The target was a site-specific integrase from an uncultured Oscillibacter sp.

Target sequence: MAKAKKRADGRYCAQIYLGRDENGKRQYKSVYAKSPAELKEKETAVRLQLGRGLDVLAQRDSLAAWADDWLRLKEREHITCRQMDNYRRAVKLWKEELQGYEIGQVRADDIERVLLTLADQGLSQRTVSLYRSAIRQILRRAVGRVIPANPAEQVELT

Starting binder sequence: SEREFRRATRERRRAADEFLEAFRRLQAAELAAQSGSPEDIRNAAEALGPFLQAERNYNDALERWKEAKRRYRSQ

Here is the predicted structure of the unmutated complex.
């Protein structure tokens, strides 16, 4: 619970813990207001935004959740039932092969390994391409939000 | 060689982890800066450099990994 302190200038201040930086040092945010009620409102808003950013990122880090969200968006597009079934199969594959993965744990070599295994099992180049396209699109939506780069864009297959 | 490829893989994974961590720190700092506090705005600006360095490190490690993979697979 952040402490509410009245400053010499009549404003109130509270500190909110932000976590640790790259050196392990704790980081804090100061919030100021002219009244205790305003301070509480600002603190609550910052905690909700920060908690949503940090806690939602942790909750939204699941590859499975991002894959399911992507699939729901595809269902709203004007695509054929056959293409939609193809996407459902692709999402099922990626959720199974990368079960339990956080989206930030997905590496380019993980994606390549799965795709090469499918090719070795005799799946057509078209099918392997479809699965590659699906994971690329799933991860693309996460770039800039929960991951900084799309590992599927770094896969090199012949 | 296989030893080179394994080392490059470990380095790529480490760089990816550091890039993600730097990204999360930048995001948290930018969110905090929405308050308008001069301190928070400065902290967000200061988080940008480490993020860009982590991005460069990741890209470099990825290229080294690709090269090591090609050499390993050519044997």
């Amino acid at each position: 619970m952040a402490k509410a302190k009245k400053r010499a200038d009549g404003r109130y201040c509270a500190q909110i813990y932000l976590g640790r930086d790259e050196n392990g040092k704790r980081q804090y945010k100061s919030v100021y207001a002219k009244s205790p009620a305003e301070l509480k409102e600002k603190e609550t808003a910052v905690r909700l935004q920060l908690g949503r950013g940090l806690d939602v990122l942790a909750q939204r880090d699941s590859l499975a959740a991002w894959a399911d969200d992507w699939l729901r968006l595809k269902e709203r597009e004007h695509i054929t039932c056959r293409q939609m079934d193809n996407y459902r199969r692709a999402v099922k594959l990626w959720k199974e092969e990368l079960q339990g993965y956080e989206i930030g744990q997905v590496r380019a070599d993980d994606i390549e390994r799965v795709l090469l295994t499918l090719a070795d099992q005799g799946l057509s180049q078209r099918t392997v391409s479809l699965y590659r396209s699906a994971i690329r699109q799933i991860l693309r939506r996460a770039v800039g939000r929960v991951i900084p780069a799309n590992p599927a864009e770094q896969v090199e297959l012949t | 060689s296989e030893r080179e490829f394994r080392r490059a893989t470990r380095e790529r994974r480490r760089a990816a982890d550091e890039f993600l961590e730097a990204f999360r720190r930048l995001q948290a700092a930018e969110l905090a800066a929405q308050s308008g506090s001069p301190e928070d705005i400065r902290n967000a600006a200061e988080a940008l450099g480490p993020f860009l360095q982590a991005e460069r490190n990741y890209n470099d490690a990825l290229e080294r990994w690709k090269e090591a993979k090609r050499r390993y697979r050519s044997q």

All structures and binding effects described here were computed, and none was measured.

The first design made the edits A32→L in helix 1 and L52→E in helix 2 of the starting binder, and predicted affinity increased. A32 had made no stable contact, whereas the longer leucine rested against target L18 and K29. Position 52 engaged the target neither before nor after. Added nonpolar contact is a plausible cause, although the edits were not tested separately. This design became the template, the basis for further edits.

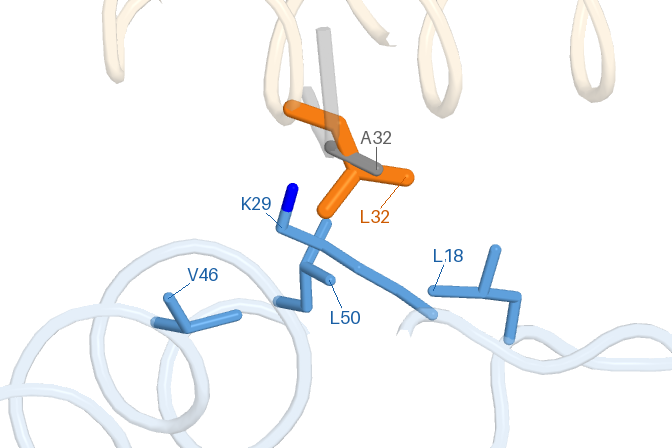
A32→L with target L18, K29, V46 and L50, showing the old side chain in gray, the new one in orange and target residues in blue. The close-ups each come from a single predicted structure, whose polar contacts are dashed; only those that persist from model to model count as bonds in the text.

With L31→N in helix 1, the binder was predicted to bind more weakly than the template. The leucine had only grazed target Q49, and the asparagine found no lasting partner. The binder shifted, bringing its L20 against target P148. These contacts do not readily explain the loss, though asparagine's low helix propensity may have contributed.

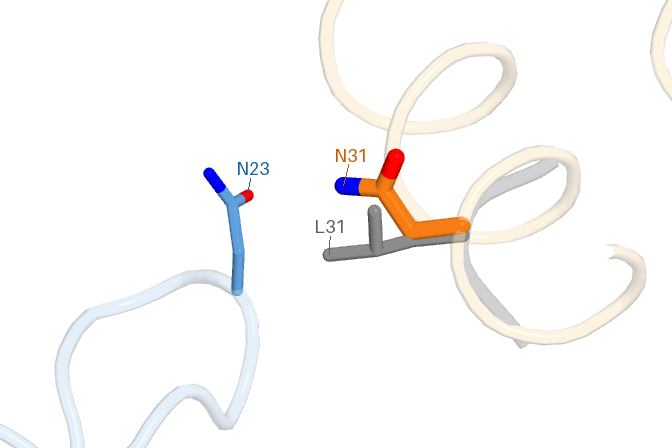
L31→N with target N23, the old binder superimposed on the new pose.

The helix 1 edits R13→F, R24→M and S35→H together had a strongly negative predicted effect. In the template, R13 formed a salt bridge with target D109 despite lying near the like charge of target R107. Binder R24 paired with target E102, and binder S35 brushed target K29. The variant could not be placed reliably, so the loss of the arginine charges is only a possible explanation.

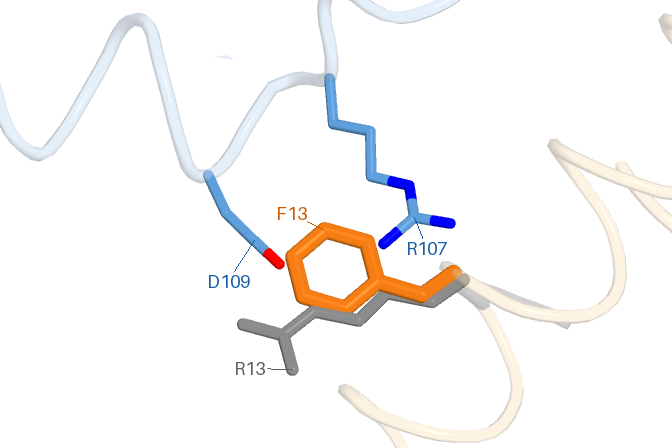
R13→F with target R107 and D109, the variant overlaid on the template's pose.

Combining R13→P and L32→V in helix 1 with R73→L in helix 2 was predicted to impair binding. In a shifted pose, P13 lost the arginine's packing and salt bridge with target D109 and only skimmed target R107. V32 gave up the contacts with target L18 and K29, and L73 lost a marginal one with target T158. Proline may also have distorted the helix.

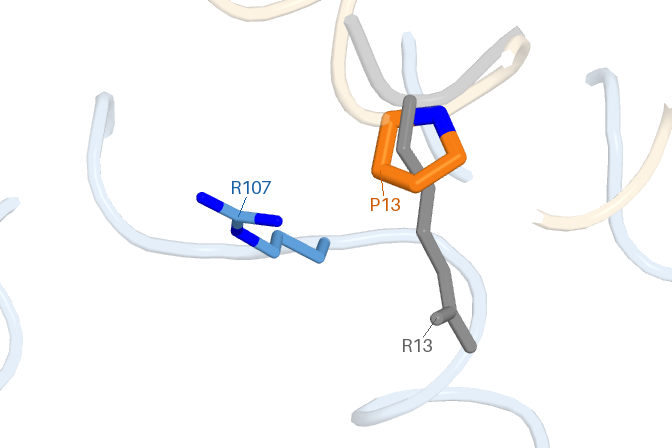
R13→P with target R107, the old binder superimposed on the new pose.

The next design carried F19→L, Q27→R and L32→P, all in helix 1, and predicted affinity decreased sharply. F19 had lain against target P148, Q27 had hydrogen-bonded to the backbone of target R145, and L32 had contacted target L18 and K29. No dependable pose emerged. Disruption of these contacts, or of the helix by proline, could account for the result.

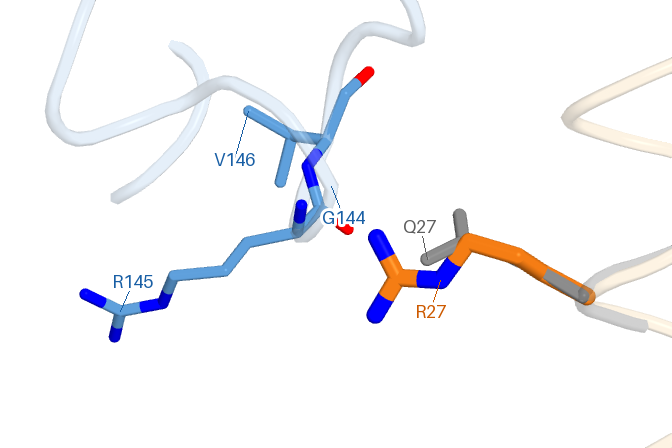
Q27→R with target G144, R145 and V146, the variant overlaid on the template's pose.

The single edit L62→V in helix 2 was predicted to improve binding. Both side chains packed against target Q154, but with the smaller valine the binder settled differently, adding salt bridges from its R12 to target E112 and from its R13 to target D110. The benefit may therefore have come from repositioning helix 1 against these acidic residues. V62 was carried into the template.

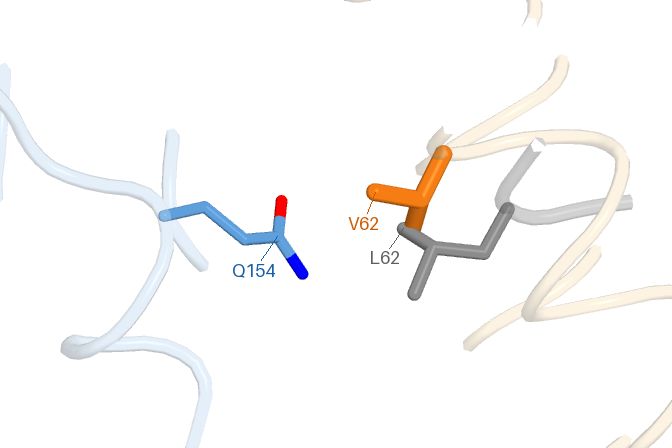
L62→V with target Q154.

For R12→Y, L31→F and Q34→R in helix 1, the predicted effect was strongly positive. R12 had formed salt bridges with target D109 and E112 and a hydrogen bond with target Q154. The tyrosine instead lay against target R107 and A108 and hydrogen-bonded to the A108 backbone, an arrangement suited to a flat ring with a polar tip.

As the pose changed, binder T9 met target D109 and binder W65 met target A108 and D109, while binder K69 lost a salt bridge to target E156. Positions 31 and 34 had no persistent contacts before or after, making Y12 the likeliest contributor, though it was not tested alone. All three edits entered the template.

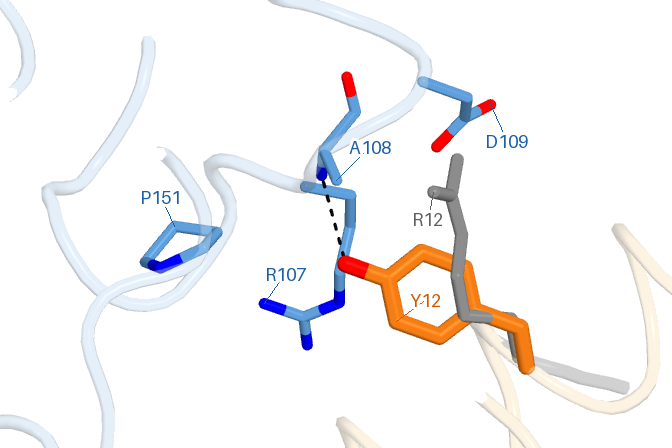
R12→Y with target R107, A108, D109 and P151, the old binder superimposed on the new pose.

A design with F23→V in helix 1 and V62→H in helix 2 was predicted to bind far more weakly. F23 had covered the target loop from G144 to P148, and V62 had sat against target Q154. The new complex could not be modelled with confidence. Valine is probably too small to cover that largely nonpolar loop, but the bulkier histidine may also have interfered.

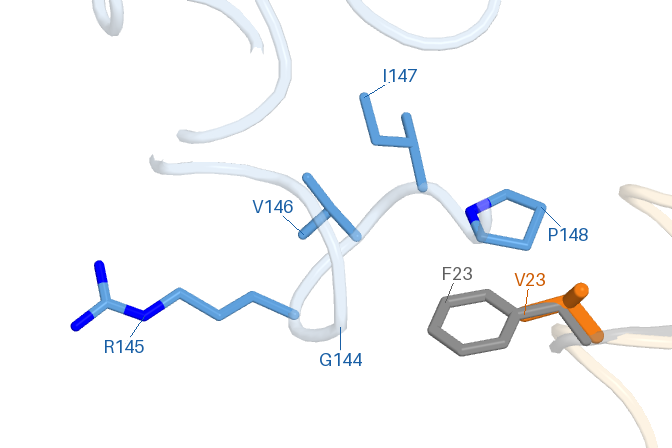
F23→V with target G144 through P148, the variant overlaid on the template's pose.

Introducing D17→Y and F23→Y in helix 1 with Y58→L in helix 2 greatly decreased predicted affinity. In the template, D17 formed a salt bridge with target R107, F23 lay on the target's G144–P148 loop, and Y58 contacted target A149. The variant's placement was uncertain. Possible causes include the missing charge pair, a hydroxyl forced against the loop, and reduced packing at binder position 58.

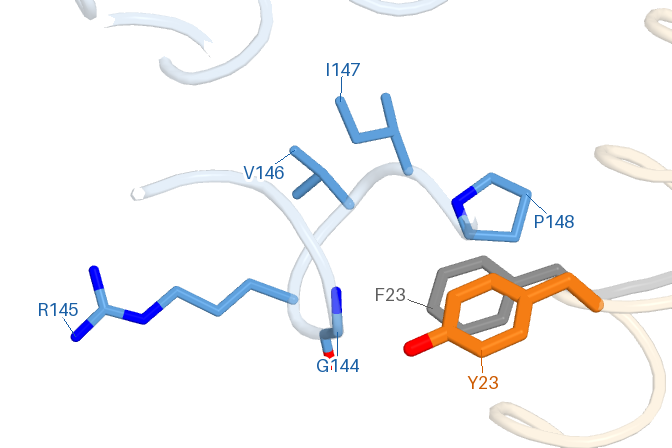
F23→Y with target G144 through P148, the variant overlaid on the template's pose.

The edits Y12→F and R13→K in helix 1 had a negative predicted effect. F12 packed against target R107 and D109 but lacked the hydrogen bond to the target A108 backbone. K13 kept the salt bridge with target D109 but not with D110. The binder moved, bringing its E30 into a salt bridge with target R47 and its A45 against target K40, while its T9, Y58 and K69 lost packing. The tyrosine hydroxyl, arginine's broader charged group, or both appeared to matter.

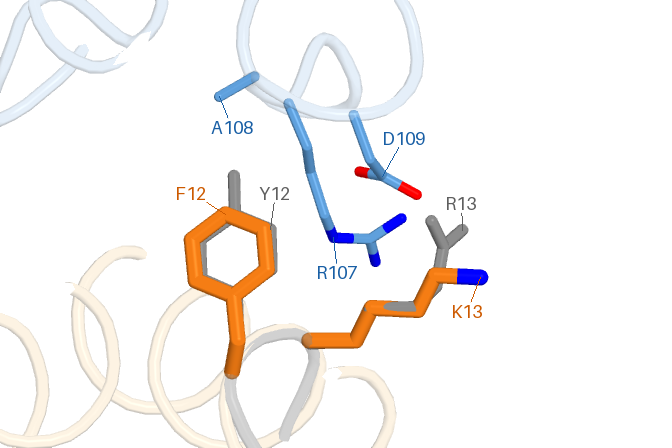
Y12→F and R13→K with target R107, A108 and D109, the old binder superimposed on the new pose.

When F19→Q in helix 1 was combined with K66→Y and R73→Y in helix 2, predicted affinity decreased. Q19 still touched target P148, and Y66 retained contact with target Q154 and E156, adding a hydrogen bond to the Q154 backbone but losing the E156 salt bridge. Y73 exchanged bonds to target E112 and the E156 backbone for packing against target T158. The shifted pose also brought binder F31 onto target Q49 and binder F51 onto target P148. Poorer charge matching, or a polar amide against that proline, may have outweighed these gains.

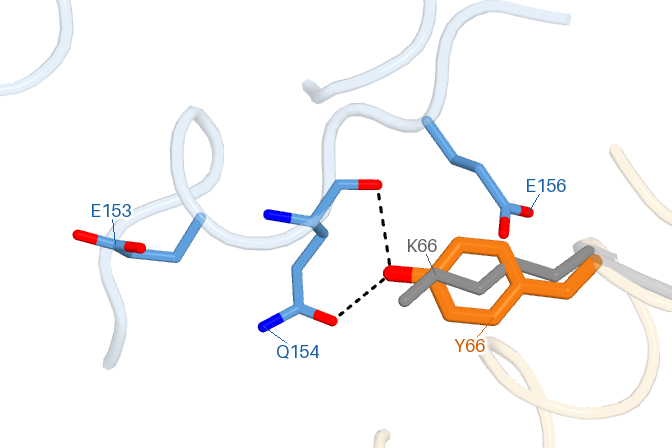
K66→Y with target E153, Q154 and E156, the old binder superimposed on the new pose.

Together, R13→Y and L20→F in helix 1 were predicted to impair binding. Y13 stayed against target R107 and D109, but a hydrogen bond to D109 replaced the salt bridges with target D109 and D110. F20 contacted target G104, as leucine had. In the altered pose, binder T9, K69 and R73 also lost contacts. The result was consistent with a preference for positive charge at position 13, although F20 may have shared responsibility.

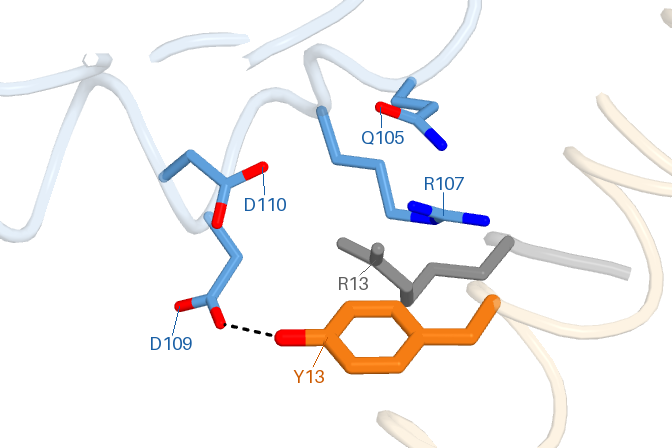
R13→Y with target Q105, R107, D109 and D110.

The design bearing F19→M, F23→I and F31→V in helix 1 was predicted to bind much more weakly. F19 and F23 had both rested on target P148, with F23 extending along the loop to target G144, whereas F31 had no regular partner. Modelling gave no trustworthy arrangement for the variant. Since the replacements were all hydrophobic, the loop may require the shape and breadth of aromatic rings as well as nonpolar character.

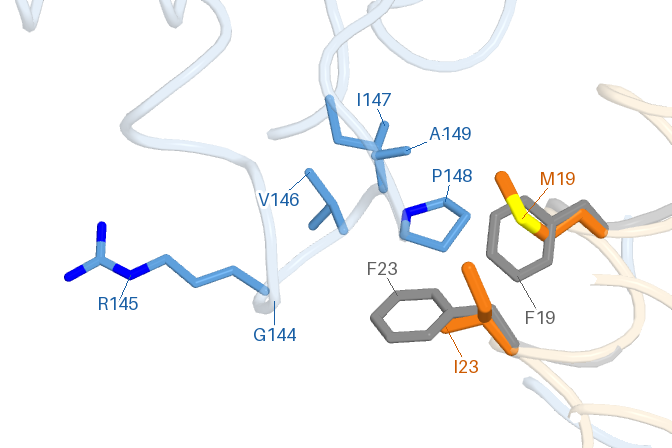
F23→I and F19→M with target G144 through A149, the variant overlaid on the template's pose.

With R13→V and F31→T in helix 1 and W65→F in helix 2, the predicted effect was strongly negative. R13 had paired with target D109 and D110, W65 had spanned target A108, D109 and E112, and F31 had been unengaged. New contacts could not be assigned reliably. Removing the charge and shrinking the ring may have loosened both helices from the same target patch.

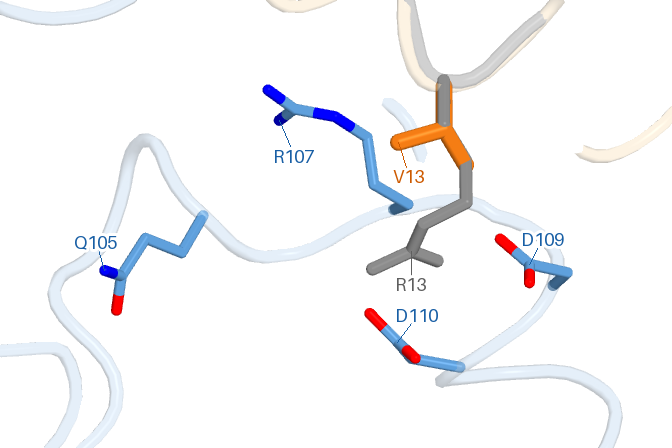
R13→V with target Q105, R107, D109 and D110, the variant overlaid on the template's pose.

On its own, F31→Y in helix 1 left predicted affinity essentially unchanged. Phenylalanine had made no sustained contact, and tyrosine only brushed target L48 in a shifted pose. An added hydroxyl seemed to matter little at this peripheral position, and the template kept F31.

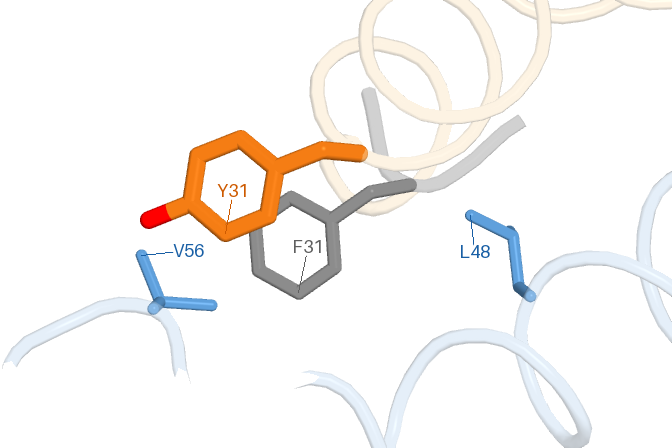
F31→Y with target L48 and V56, the old binder superimposed on the new pose.

The edit R73→M, near the end of helix 2, had a roughly neutral predicted effect. Arginine's salt bridge with target E112 and hydrogen bond to the target E156 backbone gave way to a glancing contact with target T158. The pose moved, and binder K69 lost its packing against target E112. These interactions thus appeared dispensable, perhaps because polar contacts at an interface edge compete with water. The template was unchanged.

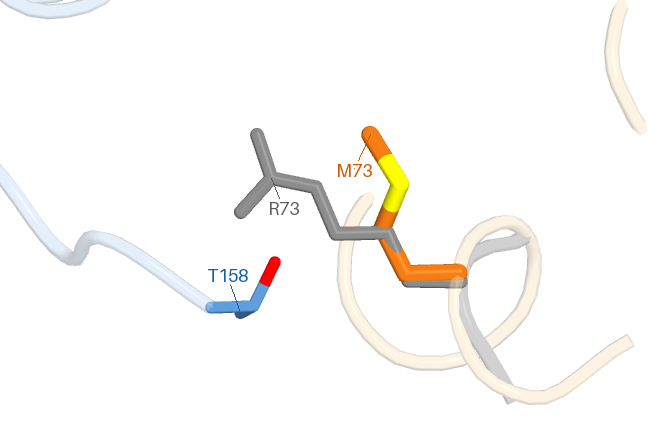
R73→M with target T158, the old binder superimposed on the new pose.

One turn earlier in helix 2, K69→E was predicted to impair binding severely. The lysine had lain against target E112 and formed a salt bridge with it, and the glutamate variant had no well-defined placement. Here the loss could be assigned to a single edit. Repulsion from target E112, and possibly nearby E156, is the likely reason, although a neutral replacement was not tested.

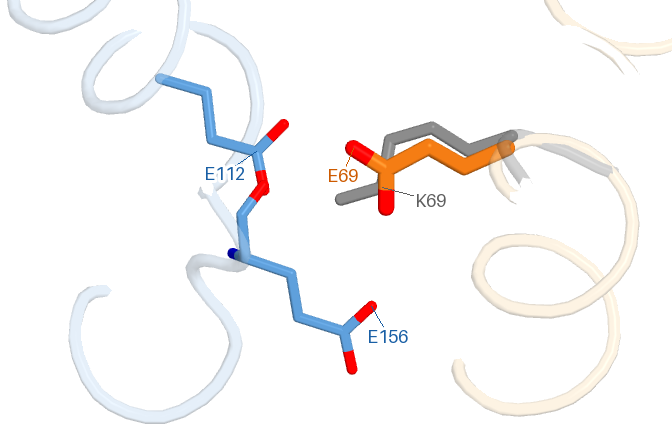
K69→E with target E112 and E156, the variant overlaid on the template's pose.

The edit F31→L restored the starting residue in helix 1 and made no appreciable difference to predicted affinity. Leucine lightly touched target L18, whereas phenylalanine had lacked a stable contact. This suggested that F31 contributed little to the earlier gain from R12→Y, L31→F and Q34→R. The template was retained.

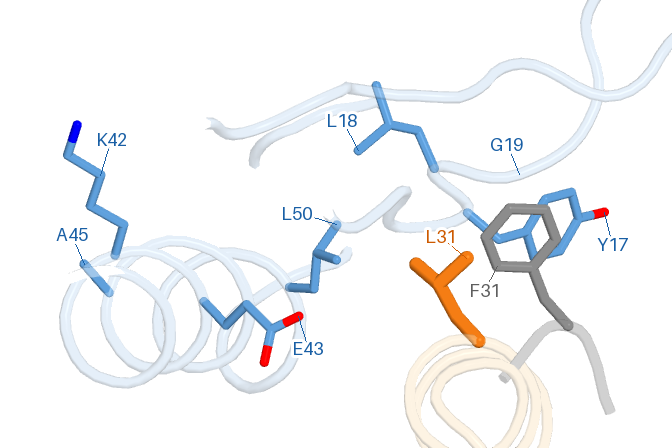
F31→L with surrounding target residues, including Y17, L18, K42, E43 and L50.

The best design overall carried R12→Y, L31→F, A32→L, Q34→R, L52→E and L62→V. It was predicted to bind far more tightly than the starting binder, and its interface was modelled with confidence.

Final binder sequence: SEREFRRATREYRRAADEFLEAFRRLQAAEFLARSGSPEDIRNAAEALGPFEQAERNYNDAVERWKEAKRRYRSQ

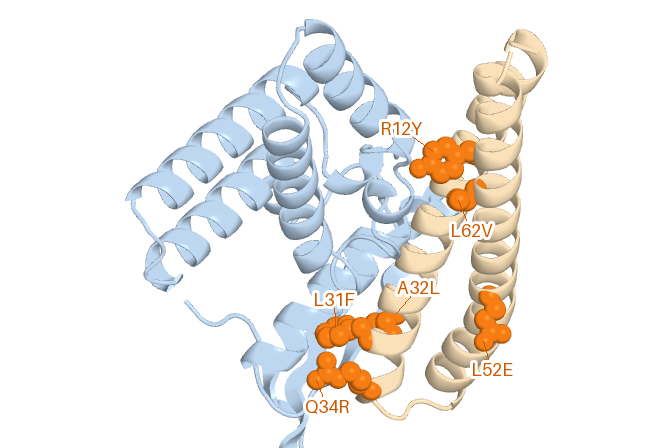
The final complex, with the target in pale blue, the binder in pale orange and side chains that differ from the start as orange spheres.

Overall, the predictions favored a binder that combined packing with charge matching around target R107–E112. On helix 1, this meant tyrosine at position 12 to reach the target A108 backbone, arginine at 13 to pair with target D109 and D110, and aspartate at 17 opposite target R107. On helix 2, it meant tryptophan at 65 over the same patch and lysine at 69 beside target E112. The target's G144–P148 loop was best served by phenylalanines at binder positions 19 and 23, with binder Q27 bonding to its backbone. Valine was preferred to leucine at 62, against target Q154, while binder K66 and R70 paired with target E156. Of these positions, only 62 and 69 were probed by single edits, so the other preferences are less certain.

The predictions argued against negative charge at binder position 69 and asparagine at 31, and they disfavored every design that replaced R13 or F23 or put proline into helix 1. They left room for leucine, phenylalanine or tyrosine at position 31, and for arginine or methionine at 73.